Variants of an antibody Fv against an NfeD-like domain protein

The starting design was an antibody Fv modelled against an NfeD-like C-terminal domain-containing protein from Actinomycetes. All structures and shifts in binding described here were computed, not measured. Residues are numbered sequentially along each chain.

Target: MARDASAVGRVGELVHPTRGADGPGEVKVRIRGASEIYLAWSEEPLPAGTAVLVVESRGARTVDVVPWSSPLPD

Starting design: VH: QVQLVQSGAEVKKPGASVKVSCKASGYNFLKYFLHWVRQAPGQGLEWMGYILPVYDITKYNEKFKGKATMTSDTSASTAYMELSSLRSDDTAVYYCARVEPNQDFAMDYWGQGTTVTVSS VL: DIVMTQSPSTLSASVGDRVTITCKASQSIGSLVAWYQQKPGKAPKLLISGTTKLHSGVPSRFSGSGSGTEFTLTISSLQPDDFATYFCQQTLSRETTFGQGTKLEIK

Heavy-chain Lys31, Leu52, Val54, Tyr55 and Pro101 gathered around target Trp68, in a loop near the target's C terminus, and heavy-chain Tyr32 lay against target Pro71. Along the target's strands, heavy-chain Phe33, Ile57 and Lys59 met Leu53, Val55 and Glu56, respectively. Heavy-chain Phe105 covered target Gly9 and Arg10, while the backbone of light-chain Thr91 and Leu92 hydrogen-bonded to that arginine. Each variant was built on and compared with the template, meaning the best design so far.

1. Light-chain T91Y, in CDR-L3, left predicted affinity about the same. Thr91 had bonded to target Arg10 through its backbone, whereas Tyr91 made no lasting contact, and the neighbouring bond from light-chain Leu92 also disappeared. A new hydrogen bond from heavy-chain Asn102 to the backbone of target Val11 may have compensated. The starting design remained the template.

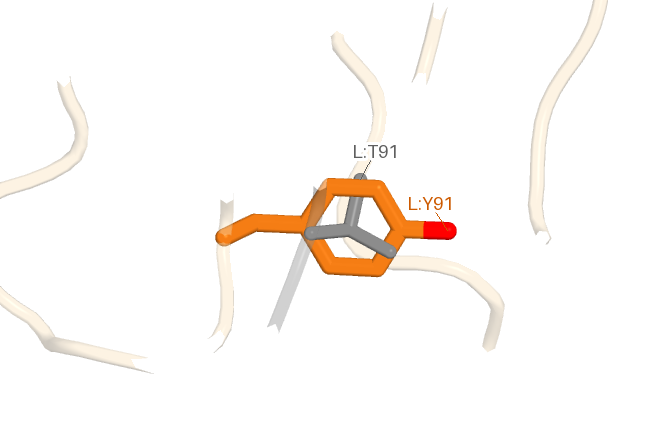
Light-chain T91Y is shown with the old side chain gray and the new one orange; target residues, blue in close-ups, are too distant to appear here. Dashes in these pictures mark polar contacts in a single prediction; the text follows the consensus of the predictions, so the two can differ.

2. Heavy-chain Y50V/K59D, in CDR-H2, made no appreciable difference to predicted affinity. Tyr50 had only grazed target Val8 and Gly9, while Lys59 had formed a salt bridge with target Glu56. Neither replacement kept a stable contact. Exposed salt bridges often contribute little because water competes for the charges, which may explain why this one seemed dispensable. The pair was not kept.

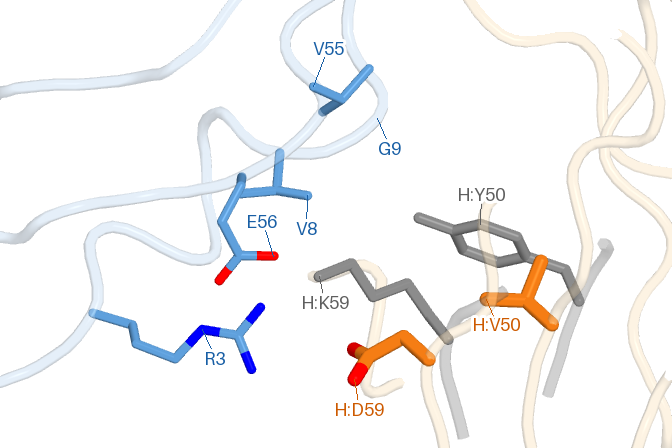
Heavy-chain Y50V/K59D is shown with target Arg3, Val8, Gly9, Val55 and Glu56.

3. With heavy-chain Y50R, predicted affinity was essentially unchanged. Like the tyrosine, arginine stayed at the margin, brushing target Val8 and Val55. Heavy-chain Asn102 gained contacts with target Gly9 and Arg10, but light-chain Thr91 lost its bond to Arg10, among other exchanges. Position 50 appeared to bear little load, and the template stood.

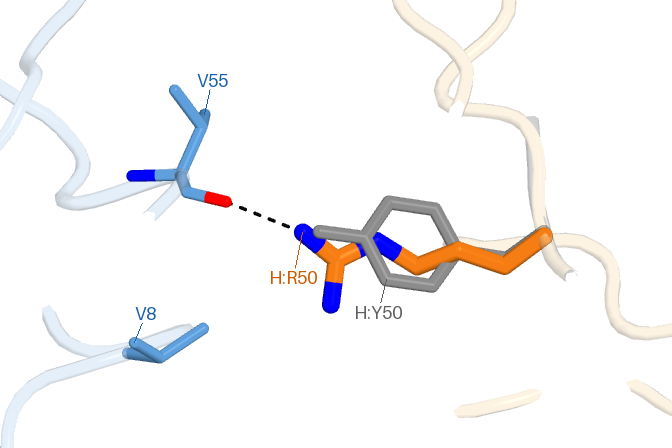
Heavy-chain Y50R is shown with target Val8 and Val55, the old binder superimposed on the new pose.

4. Combining heavy-chain F33R with light-chain I29V gave much lower predicted affinity. Phe33, in CDR-H1, had rested against target Gly9 and Leu53, while Ile29, in CDR-L1, had scarcely reached target Arg32. The variant could not be placed reliably on the target, so its contacts were unknown. Putting a charge on a nonpolar patch was a plausible cause, although neither edit was tested alone. Both were dropped.

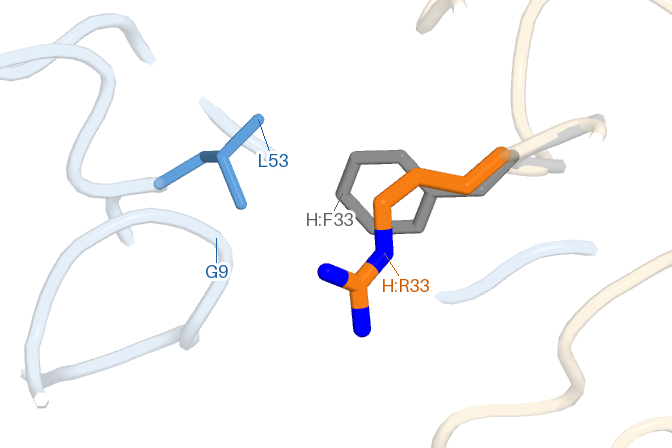
Heavy-chain F33R is shown with target Gly9 and Leu53, the variant superimposed on the earlier design's pose.

5. Predicted affinity held roughly level after light-chain I29Y. A glancing contact with target Arg32 gave way to an equally faint one with target Arg3, so the larger ring found little to grip. The salt bridge from heavy-chain Lys59 to target Glu56 was lost, again without evident cost. The template kept Ile29.

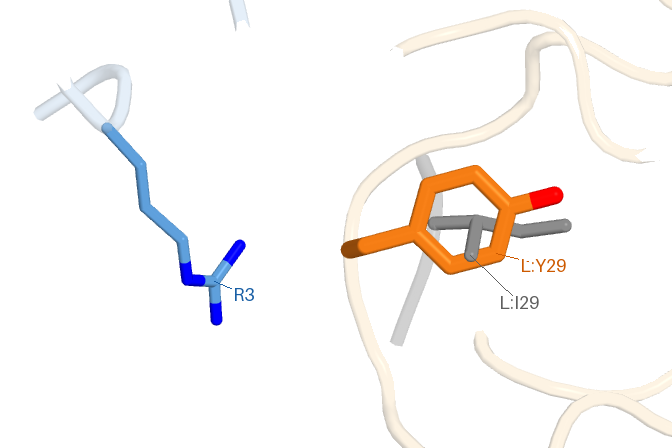
Light-chain I29Y is shown with target Arg3, the old binder superimposed on the new pose.

6. Heavy-chain F105L, in CDR-H3, produced much higher predicted affinity. Phenylalanine had covered target Gly9 and Arg10, and leucine retained the contact with Arg10. Nearby, heavy-chain Asn102 gained hydrogen bonds to the backbone of target Gly9 and Val11, while heavy-chain Lys31 bonded to the backbone of target Ser69. The smaller side chain may have let CDR-H3 settle against the strand, although similar bonds had appeared earlier without benefit. This variant became the template.

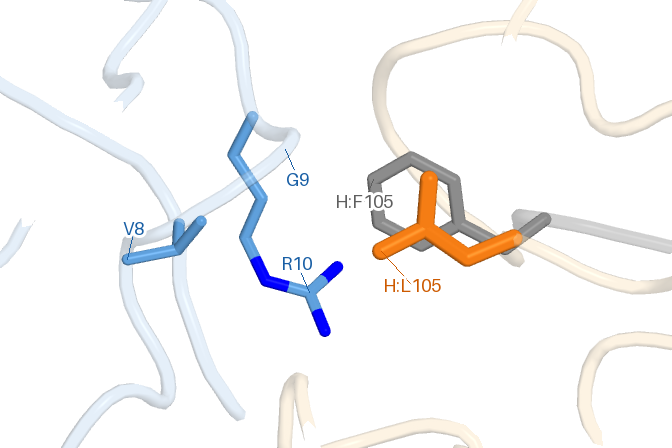
Heavy-chain F105L is shown with target Val8, Gly9 and Arg10.

7. Heavy-chain E100R, also in CDR-H3, left predicted affinity close to the template's. Glu100 had made no persistent contact, whereas arginine hydrogen-bonded to the backbone of target Pro71 and Leu72. Target Asp74 gained a salt bridge with heavy-chain Arg98 but also came near the like charge of heavy-chain Asp108. Meanwhile, heavy-chain Asn102 lost its bonds to target Gly9 and Val11. Gains and losses apparently cancelled, and the template stayed as it was.

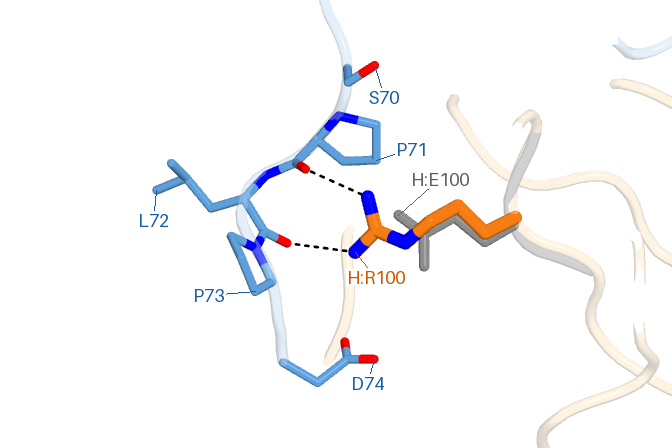
Heavy-chain E100R is shown with the target segment from Ser70 to Asp74.

8. After heavy-chain P101F, predicted affinity was far lower. Pro101 had pressed against target Trp68 from CDR-H3, and the variant yielded no dependable binding arrangement. Proline is compact and restricts the backbone, so phenylalanine may have crowded the site, loosened the loop, or both. Proline was retained.

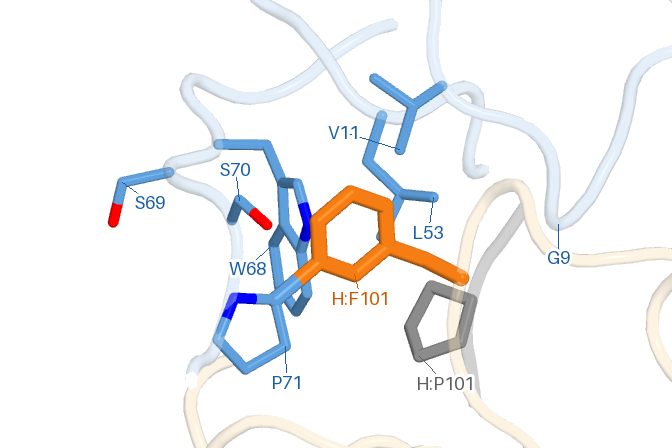
Heavy-chain P101F is shown with target Gly9, Val11, Leu53 and Trp68 through Pro71.

9. Heavy-chain L52I, in CDR-H2, lowered predicted affinity. Isoleucine preserved leucine's contact with target Trp68 and also reached target Leu53. However, heavy-chain Lys31 came away from Trp68, and heavy-chain Asn102 lost its bonds to the target backbone. Moving the side-chain branch closer to the backbone may have disturbed the fit of the surrounding loops. The edit was set aside.

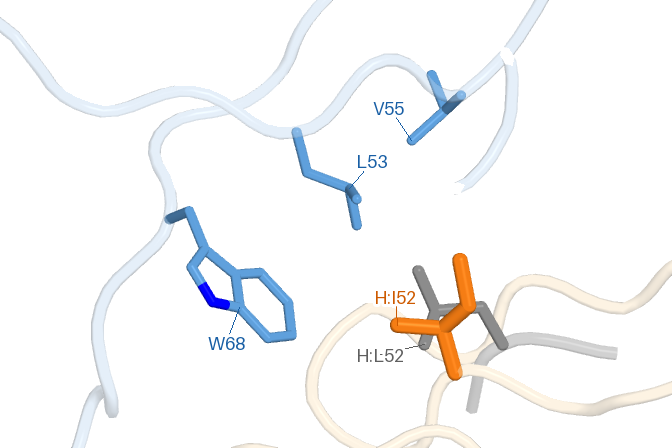
Heavy-chain L52I is shown with target Leu53, Val55 and Trp68.

10. For heavy-chain V54Y together with light-chain S93Q, predicted affinity was higher. In the template, Val54 of CDR-H2 had only skimmed target Trp68, whereas tyrosine packed against it. Gln93, in CDR-L3, lightly touched target Ala5 and Ser6, where serine had made no steady contact. Heavy-chain Gln103 also came to rest on target Arg30. Added aromatic surface against the tryptophan was a reasonable explanation, but the edits' contributions could not be separated. Both entered the template.

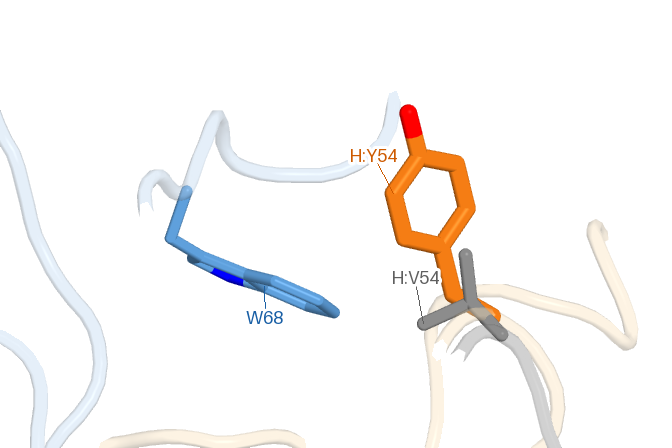
Heavy-chain V54Y is shown with target Trp68.

11. Heavy-chain L52V resulted in lower predicted affinity. The shorter valine still met target Trp68, but heavy-chain Lys31 lost its packing there and its hydrogen bonds to target Ser69. New contacts elsewhere, including heavy-chain Tyr54 against target Leu72, evidently did not compensate. Valine branches next to the backbone, as isoleucine does, suggesting that leucine's shape mattered beyond its hydrophobicity. Leu52 stayed.

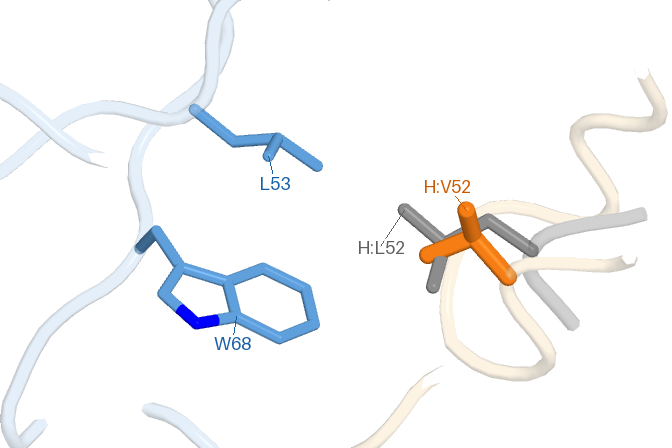
Heavy-chain L52V is shown with target Leu53 and Trp68.

12. With heavy-chain K31W, in CDR-H1, predicted affinity was sharply lower. Lysine had lain along target Trp68 and Pro71 while hydrogen-bonding to Ser69. Tryptophan spread over the same loop without those bonds. Heavy-chain Tyr32 lost target Pro71, and heavy-chain Leu52 and Tyr54 lost target Trp68. The bulky ring probably made its own contacts at its neighbours' expense, and it was not carried forward.

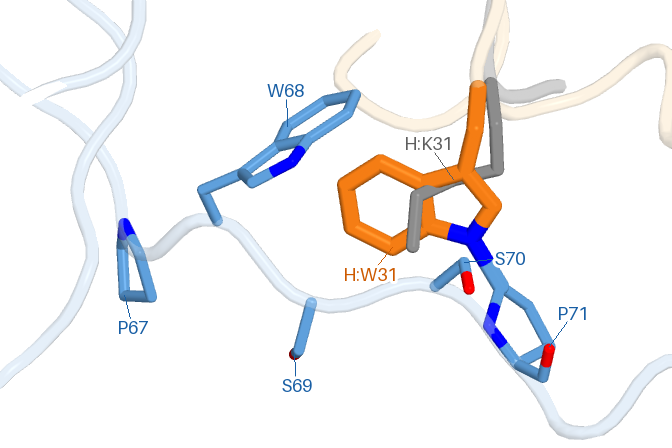
Heavy-chain K31W is shown with the target segment from Pro67 to Pro71.

13. Heavy-chain E100R, repeated on the current template, gave higher predicted affinity. Where glutamate had lacked a steady partner, arginine lay against target Pro71 and hydrogen-bonded to its backbone. Heavy-chain Asp108 again approached target Asp74, and heavy-chain Phe33 left target Leu53. Unlike in variant 7, heavy-chain Asn102 lost no bonds, which may explain why the same edit helped in this setting. Arg100 joined the template.

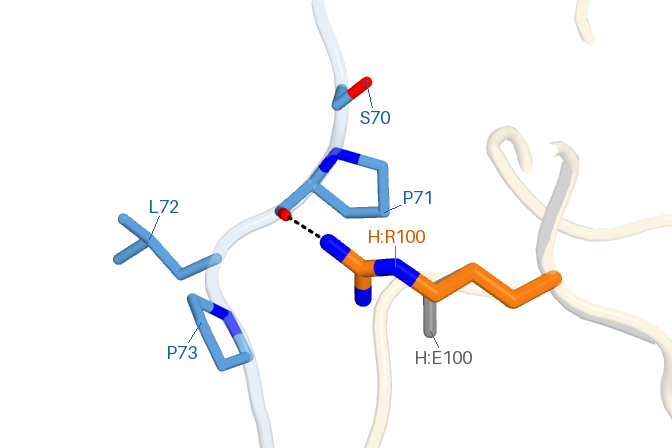
Heavy-chain E100R is shown with target Ser70, Pro71, Leu72 and Pro73.

14. Heavy-chain L52M/Q103D brought predicted affinity far below the template's. Methionine kept the contact with target Trp68 and added Leu53. Asp103, in CDR-H3, preserved glutamine's backbone bond to target Arg10 and its packing against target Arg30. These similar contacts did not explain the drop, and neither edit could be singled out. The template was unchanged.

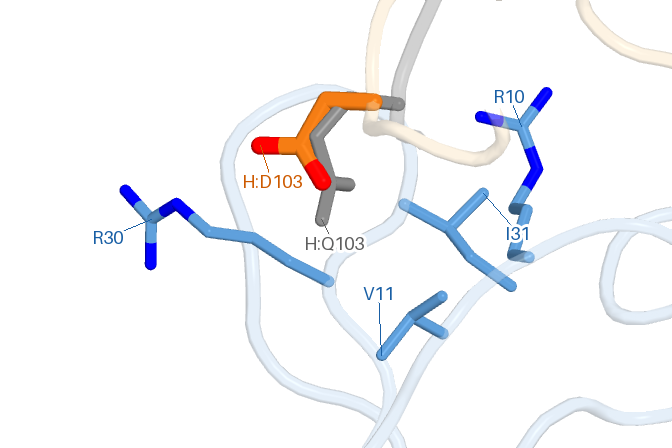
Heavy-chain Q103D is shown with target Arg10, Val11, Arg30 and Ile31.

15. Pairing heavy-chain Y50L with light-chain L32E led to lower predicted affinity. Leu50 gave up tyrosine's faint contact with target Val8. In CDR-L1, Leu32 had only brushed target Arg10 and Arg32, whereas glutamate formed a salt bridge with Arg10, lay against Arg32 and bonded to its backbone. The cost of stripping water from the carboxylate may have outweighed these gains, but the contacts did not settle which edit was responsible. Neither was kept.

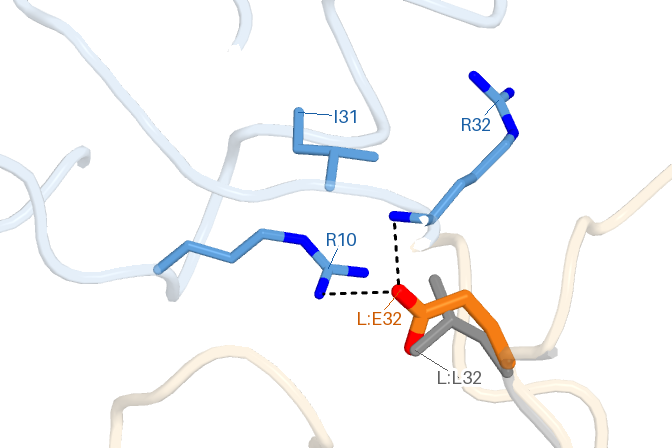
Light-chain L32E is shown with target Arg10, Ile31 and Arg32.

The best design was variant 13, carrying heavy-chain V54Y/E100R/F105L and light-chain S93Q. Its predicted affinity was much higher than the starting design's, and its interface was modelled with confidence.

Final design: VH: QVQLVQSGAEVKKPGASVKVSCKASGYNFLKYFLHWVRQAPGQGLEWMGYILPYYDITKYNEKFKGKATMTSDTSASTAYMELSSLRSDDTAVYYCARVRPNQDLAMDYWGQGTTVTVSS VL: DIVMTQSPSTLSASVGDRVTITCKASQSIGSLVAWYQQKPGKAPKLLISGTTKLHSGVPSRFSGSGSGTEFTLTISSLQPDDFATYFCQQTLQRETTFGQGTKLEIK

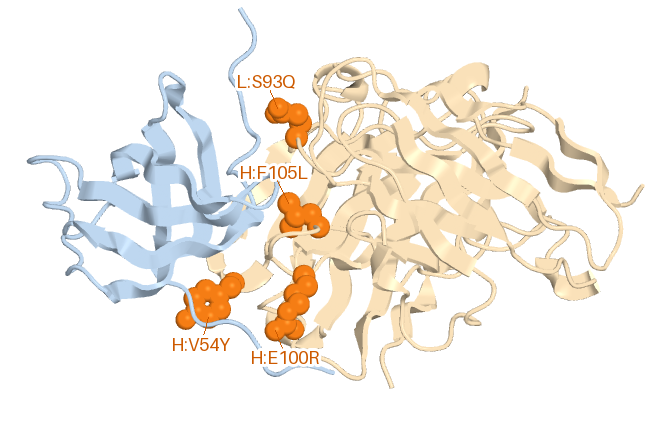
The final complex is shown with the target pale blue, the binder pale orange and the side chains that differ from the start as orange spheres.

The predictions favored a close fit around the target loop from Trp68 to Pro71. On the heavy chain, this meant a slender, hydrogen-bonding Lys31, leucine at 52, a compact Pro101 and tyrosines at 32, 54 and 55, although Tyr54 was only tested alongside light-chain Gln93. Heavy-chain Arg100 extended the grip to target Pro71, but helped only once that pair was present.

Around target Gly9 and Arg10, the predictions favored leucine over phenylalanine at heavy-chain 105, with nonpolar heavy-chain Phe33 retained. Backbone hydrogen bonds from heavy-chain Asn102 and Gln103 and light-chain Thr91 and Leu92 completed this patch. Heavy-chain 50 and 59 and light-chain 29 and 91 tolerated some edits without gain.

The predictions argued against bulky aromatics at heavy-chain 31 or 101 and against isoleucine or valine at heavy-chain 52. Less certainly, because the edits came in pairs, they disfavored methionine at heavy-chain 52 and new charges at heavy-chain 33 and 103 or light-chain 32. Extra contacts alone were a poor guide to predicted affinity, especially when neighbouring residues lost their hold on the target.